# Editing a minibinder against FlgN

The target was the FlgN protein of Caldicoprobacter, possibly a single domain of it: MNMMEGNKLEINQKVNEKLEKLLEIAEAKKHHMQRILELTQKQSEVLSAEQVDQLLEYIEDKQEHIDAIKALDEEFSSIFEEIKEEVRSDGFKNDNPEGYDLYAGLRASVSEIKDTVEAIYNLETENQNRLREVMRNVKASISSINRGKRGYNAYKQRVPQADGVFIDQRK

The starting design was an 85-residue minibinder: MSEELIERLKKLQKKRKGSKNKKDREEIEKQFEKAIEEAEKSDDNEEGNLETIELKILKIIFQLPVPLEFLEEFLDDMDDDDDDD

Predicted starting complex, target first:
Amino acid sequence: MNMMEGNKLEINQKVNEKLEKLLEIAEAKKHHMQRILELTQKQSEVLSAEQVDQLLEYIEDKQEHIDAIKALDEEFSSIFEEIKEEVRSDGFKNDNPEGYDLYAGLRASVSEIKDTVEAIYNLETENQNRLREVMRNVKASISSINRGKRGYNAYKQRVPQADGVFIDQRK
Amino acid sequence: MSEELIERLKKLQKKRKGSKNKKDREEIEKQFEKAIEEAEKSDDNEEGNLETIELKILKIIFQLPVPLEFLEEFLDDMDDDDDDD
């Protein structure tokens, strides 16, 4: 009788230790996501062809945080697989109310991470669109210069009376 | 390399973000990586630094949903019986 209760308590303690570890991983992910958001906000302030080195520095810093998150997710997965069947058991809430409360903490972390990820996604998408426009404007400026050279050369070969004046007197 | 390739990468990003099937997401990931390789190989113009930055941003956008999707799948399964009692 009491051996069954002692074994369950020991199982619950091990499960709860792993749930606490999962909470620590979720908190570390929140920190990295918040840093990515801050870097993305800084990036949005320097979207220009003259700020390439600064842009690259912010992007590489974000990639380092993303890589750290990937390592945290691998760790999360490994720990989750160890407790997966126990936490999915029909009696989990009643048998381990402390463990169930730890899950509530993970829920709160997911909500915060979700809001932060959506903020990063929307802002980074906007940053990419703005960078694309910067690149288009640079290409358009180069093309305009080249067309100006061609127009000037064509003018020099044509009749002198048809100058600047490509303004036609016809009405 | 080109606006068509960039638009394809952006479409793959949105398609992956909206996908709920792991098998479909894996296929989209393969297509995205292949398109990135094409973009990197054809990126020989003198504006290479800006294009490199744009590709890195697109890679970041593509990766952003992954950590959230993992958590949601885990916790949504646990919260299907969500009672506020």

The site ran along the target's helices and was covered mainly by binder helix 3. At one end, binder L50 and I53 lay among target V52, L55, I59, L131 and M135, while binder E54 paired with target R132. In the middle, binder L64 met target I120 and Y121. At the far end, binder F74 and M78 reached target F76, F80 and Y103.

All structures and binding outcomes here were computed, not measured. Each candidate was built from, and compared with, the best design so far, called the working design.

## K17R and E54K

Within the binder, K17R and E54K greatly decreased predicted affinity. Binder K17 had rested on target Y121, and binder E54 had formed a salt bridge with target R132 and a hydrogen bond to Q128. The candidate could not be placed reliably, so its contacts were unknown. Repulsion between the new lysine and target R132 was a plausible cause, though neither edit was tested alone.

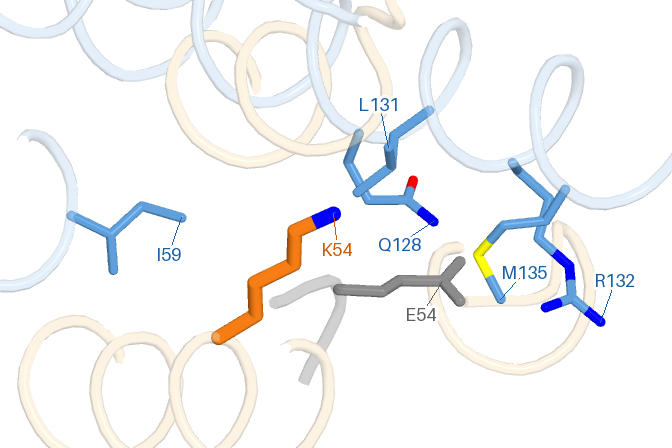
E54K, laid onto the earlier pose near target Q128, R132 and M135, with the old side chain gray, the new one orange and target residues blue. Only one of the repeated predictions is pictured each time, with dashes for its possible hydrogen bonds; the text counts only contacts that most of the models share.

## K17F and I60M

As a result of K17F and I60M, predicted affinity was neither clearly gained nor lost. Binder F17 kept target Y121 and added E118, while binder M60 lay against target K62 and I66 as isoleucine had. The pose shifted, and binder Q13 gained a hydrogen bond to target Q128 as binder E54 lost its own. These exchanges may have cancelled out, and neither edit was kept.

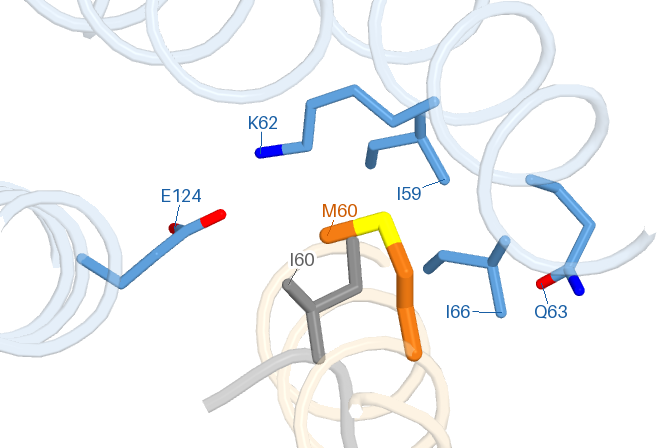
I60M beside target K62, I66 and E124.

## L50T and M78L

After L50T and M78L, the binder showed a large loss in predicted affinity. Binder L50 had packed against target V52 and M135, and binder M78 against target Y103. No trustworthy pose emerged for comparison. The smaller, more polar threonine may have suited its hydrophobic patch poorly, or leucine may have lacked methionine's reach.

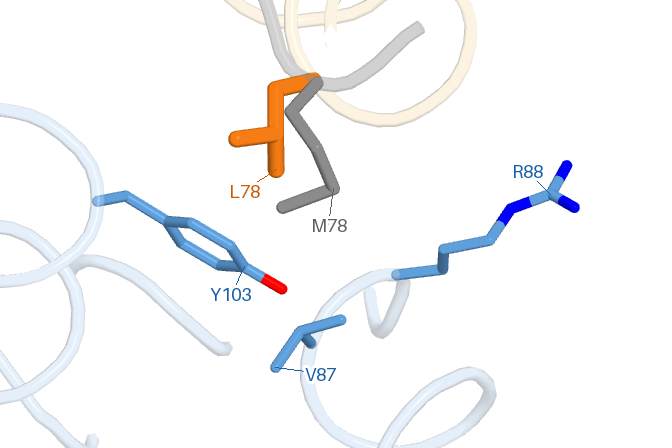
M78L, laid onto the earlier pose, with target V87, R88 and Y103.

## I6E and I61V

The I6E and I61V edits sharply lowered modelled affinity. Binder I6 had touched target R132, and binder I61 had sat against target Y121, E124 and Q128. In the shifted pose, neither replacement held a lasting contact. Valine is only one carbon smaller than isoleucine, so a close fit at binder position 61 may have mattered, but I6E could equally have been responsible.

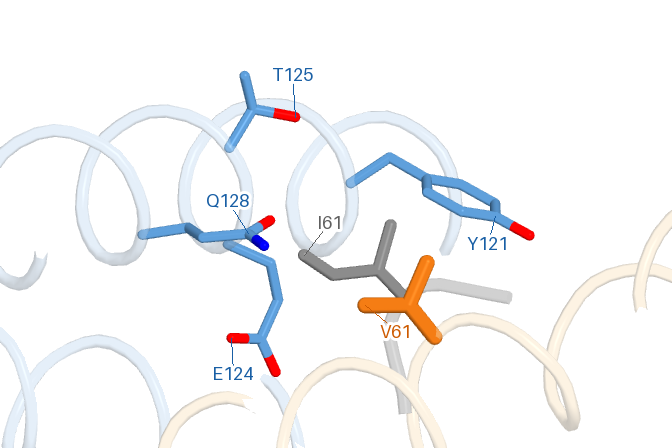
I61V with target Y121, E124, T125 and Q128.

## K10E and P67I

As a result of K10E and P67I, predicted affinity was gained, and both edits entered the working design. Binder K10 had hydrogen-bonded to target Q128, whereas E10 formed a salt bridge with target R132. Binder I67 touched the same target residues as proline had, M33 and I69.

The new charge pair may have helped. So may isoleucine, which restores the backbone hydrogen-bond donor that proline denies a helix. The two contributions could not be separated.

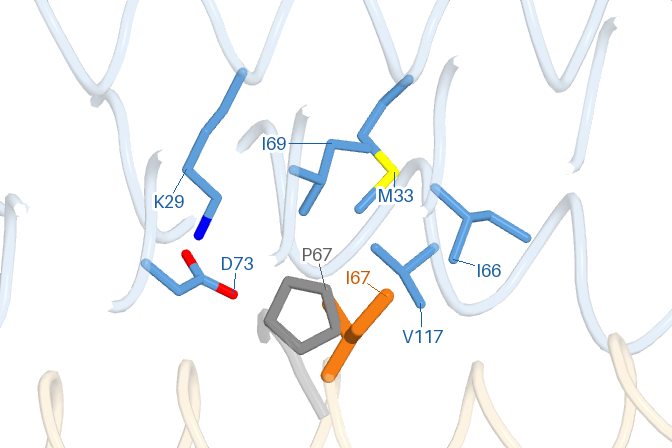
P67I among target M33, I66, I69 and V117.

## E10R and E54K

After E10R and E54K, predicted affinity fell far below that of the working design. Both binder glutamates had paired with target R132. The binder now adopted another pose, with R10 holding no stable contact and K54 lying against target M135 and I142. Placing positive charges where acids had faced an arginine probably made the old arrangement unfavorable.

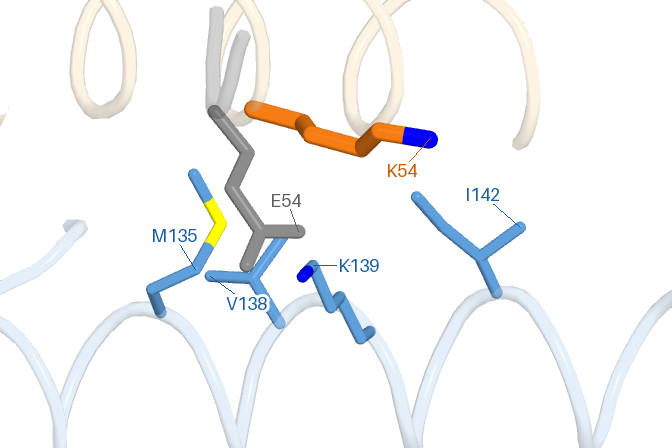
E54K, with the old binder laid onto the new pose, near target M135, K139 and I142.

## I57N and F70N

Within the binder, I57N and F70N did not appreciably alter predicted affinity, and neither was kept. Binder I57 had packed against target I59, E124 and Q128, whereas N57 hydrogen-bonded to target Q43 and Q128. Binder F70 had covered target D73, F76 and S77, but N70 found no consistent partner. The new polar bonds may have compensated for the lost packing.

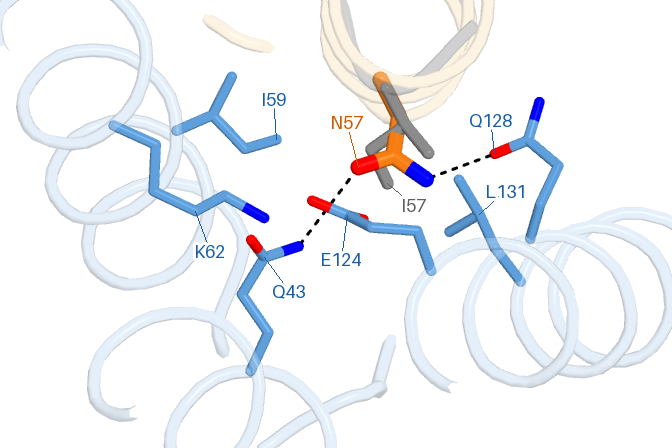
I57N with target Q43, I59, E124 and Q128.

## I53N and L64V

With I53N and L64V, much of the predicted affinity was lost. Binder I53 had nestled among target V52, L55, L56, I59 and L131, of which N53 retained only V52. The pose changed, and binder position 64 moved from target V117, I120 and Y121 to E124 and Q128. An amide probably suited the hydrophobic cluster poorly, although the shorter valine may also have contributed.

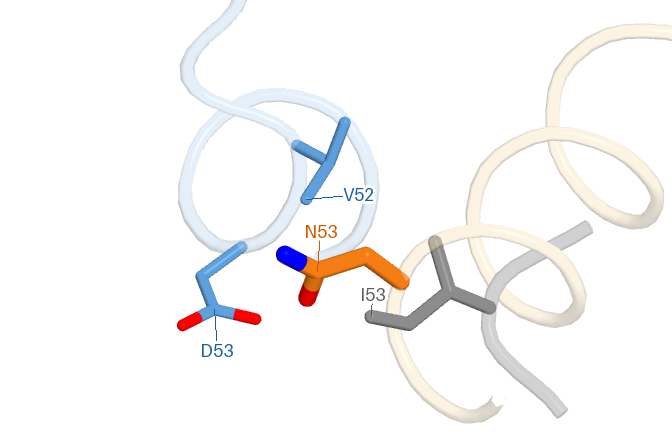
I53N, with the old binder laid onto the new pose, beside target V52 and D53.

## E54S and L71E

After E54S and L71E, the binder showed rough parity in predicted affinity with the working design, which stayed unchanged. Binder S54 kept the hydrogen bond to target Q128 but gave up the salt bridge to R132. Binder E71 preserved leucine's packing against target V110, I113 and K114 and paired with K29, though it also approached the like-charged target D73.

The salt bridge from binder position 54 thus appeared dispensable here. This suggested that any harm from lysine there came from more than the loss of an acid.

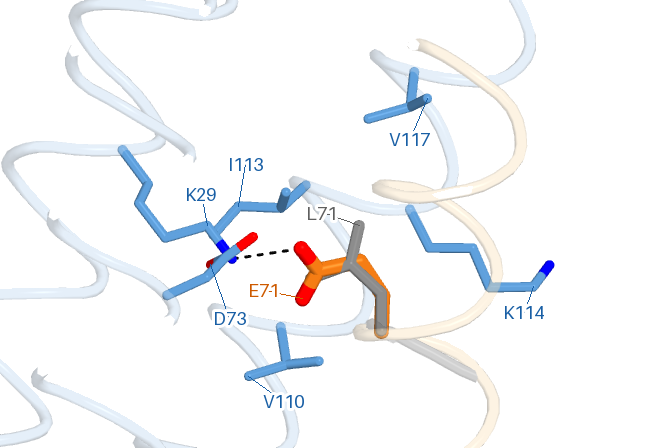
L71E with target K29, D73, I113 and K114.

## L71Q and D82E

The L71Q and D82E edits increased predicted affinity, and both were carried forward. Binder Q71 retained leucine's contacts with target I113 and K114, lost V110, and added a hydrogen bond to target K29. Binder position 82 made no lasting contact before or after.

Glutamine could reach target K29 without bringing a negative charge near target D73, as glutamate had. That made L71Q the likelier contributor, though it was never tested alone.

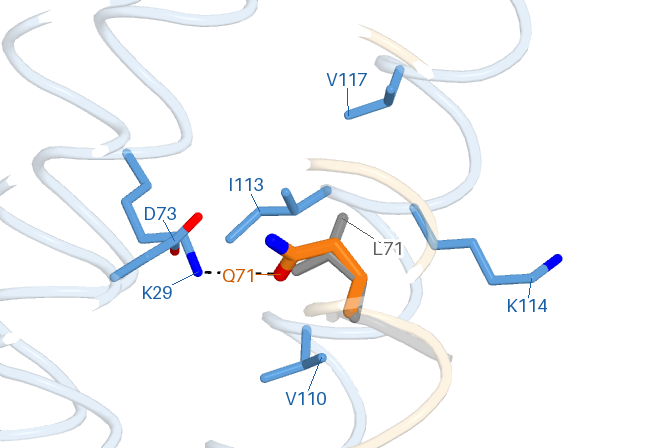
L71Q with target K29, D73, I113 and K114.

## E72Y and F74S

As a result of E72Y and F74S, modelled affinity dropped steeply. Binder E72 had touched target K114 near the like-charged E118, and binder F74 had rested on target F76 and S77. In a different pose, binder Y72 only grazed target V117, and binder S74 only brushed target K29 and D73. Losing the aromatic packing at binder position 74 was a reasonable but unproven explanation.

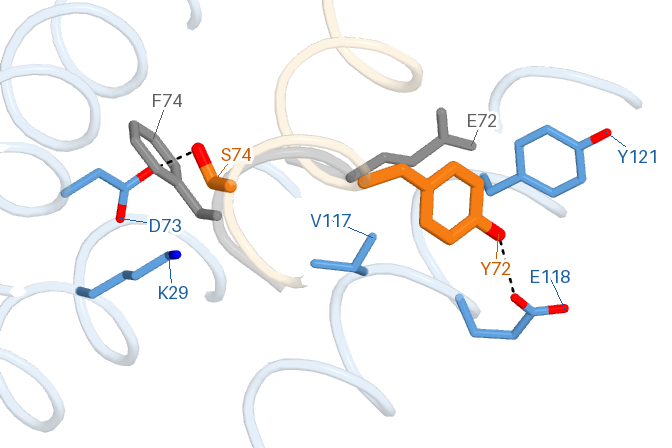
F74S and E72Y, with the old binder laid onto the new pose, near target K29, D73 and V117.

## E10D and D80H

After E10D and D80H, predicted affinity was about level with the working design, and neither edit was retained. Binder D10 preserved the salt bridge to target R132, suggesting that either acid could serve. Binder H80 reached target R88, where aspartate had lacked a regular partner, but the contact brought no evident benefit.

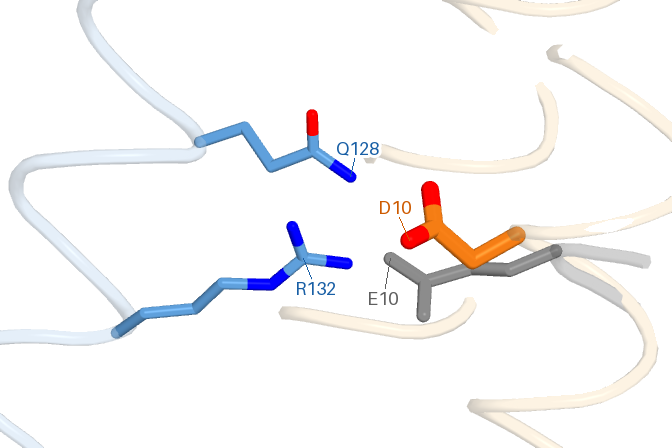
E10D beside target Q128 and R132.

## N49K and L58A

Within the binder, N49K and L58A left expected affinity essentially unchanged and were not adopted. Binder N49, in a loop, had only skimmed target V52, while K49 packed against it and formed a salt bridge with target D53. Binder position 58 remained marginal to target Q128. Losses elsewhere, including the hydrogen bond from binder Q63 to target K70, may have offset the new pairing.

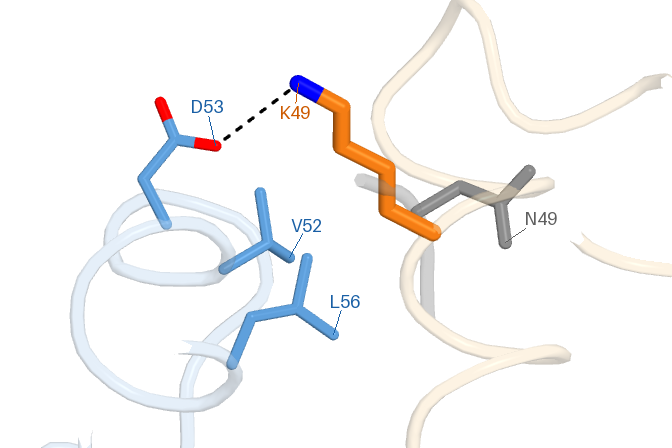
N49K with target V52, D53 and L56.

## E72R and D81Y

With E72R and D81Y, predicted affinity was neither noticeably gained nor lost, so the working design stood. Binder R72 removed the like-charge pairing with target E118 but also gave up the contact with target K114. Binder position 81 engaged the target with neither side chain. Both positions appeared peripheral.

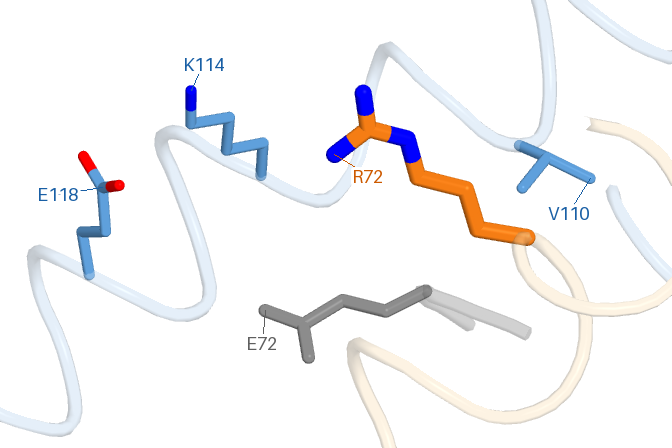
E72R with target V110, K114 and E118.

## N49E and I67P

After N49E and I67P, the binder showed a large loss in predicted affinity relative to the working design. Binder E49 packed against target V52, which asparagine had only grazed, and binder position 67 moved from target I69 to V117. As the pose shifted, binder L50 lost target V52 and binder I53 lost target I59.

Proline may have distorted the helix, although the starting design had accommodated it. An acid near target D53 could also have contributed.

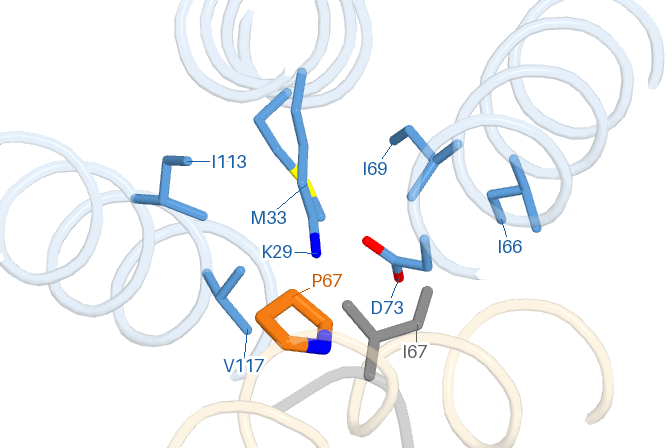
I67P among target M33, I69 and V117.

## The final design and what the target favored

The best design overall carried K10E, P67I, L71Q and D82E: MSEELIERLEKLQKKRKGSKNKKDREEIEKQFEKAIEEAEKSDDNEEGNLETIELKILKIIFQLPVILEFQEEFLDDMDDDEDDD

It was predicted to bind better than the starting design, and its interface was modelled with confidence.

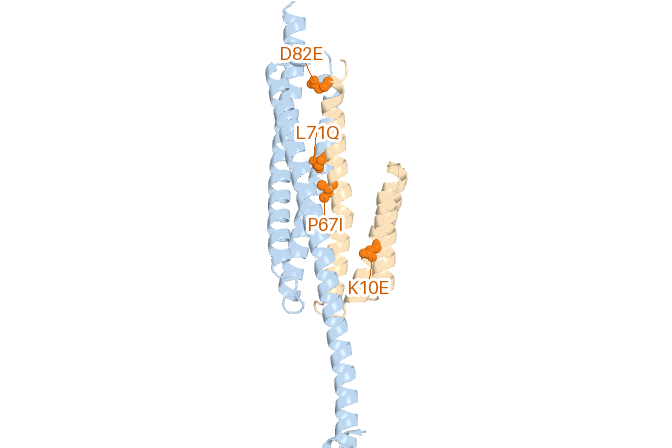
The whole final complex, with the target pale blue, the binder pale orange and side chains that differ from the start as orange spheres.

The predictions favored a long helix with substantial hydrophobic side chains along the site. Binder L50 and I53 covered the patch around target V52, binder I61 and L64 lay along target I120 to Q128, and binder F74 and M78 met the target's aromatic end. Candidates that shortened these residues or made them polar fared far worse, though always with a second edit present. Binder positions 57 and 70, in contrast, tolerated asparagine together.

Around that core, the predictions favored an acid at binder position 10 facing target R132, isoleucine at 67 against target I69, and a neutral hydrogen-bonding side chain at 71 reaching target K29. Extra contacts at the edges brought no clear gain. They argued against positive charge facing target R132, against small or polar replacements at the hydrophobic anchors and, more tentatively, against proline at binder position 67.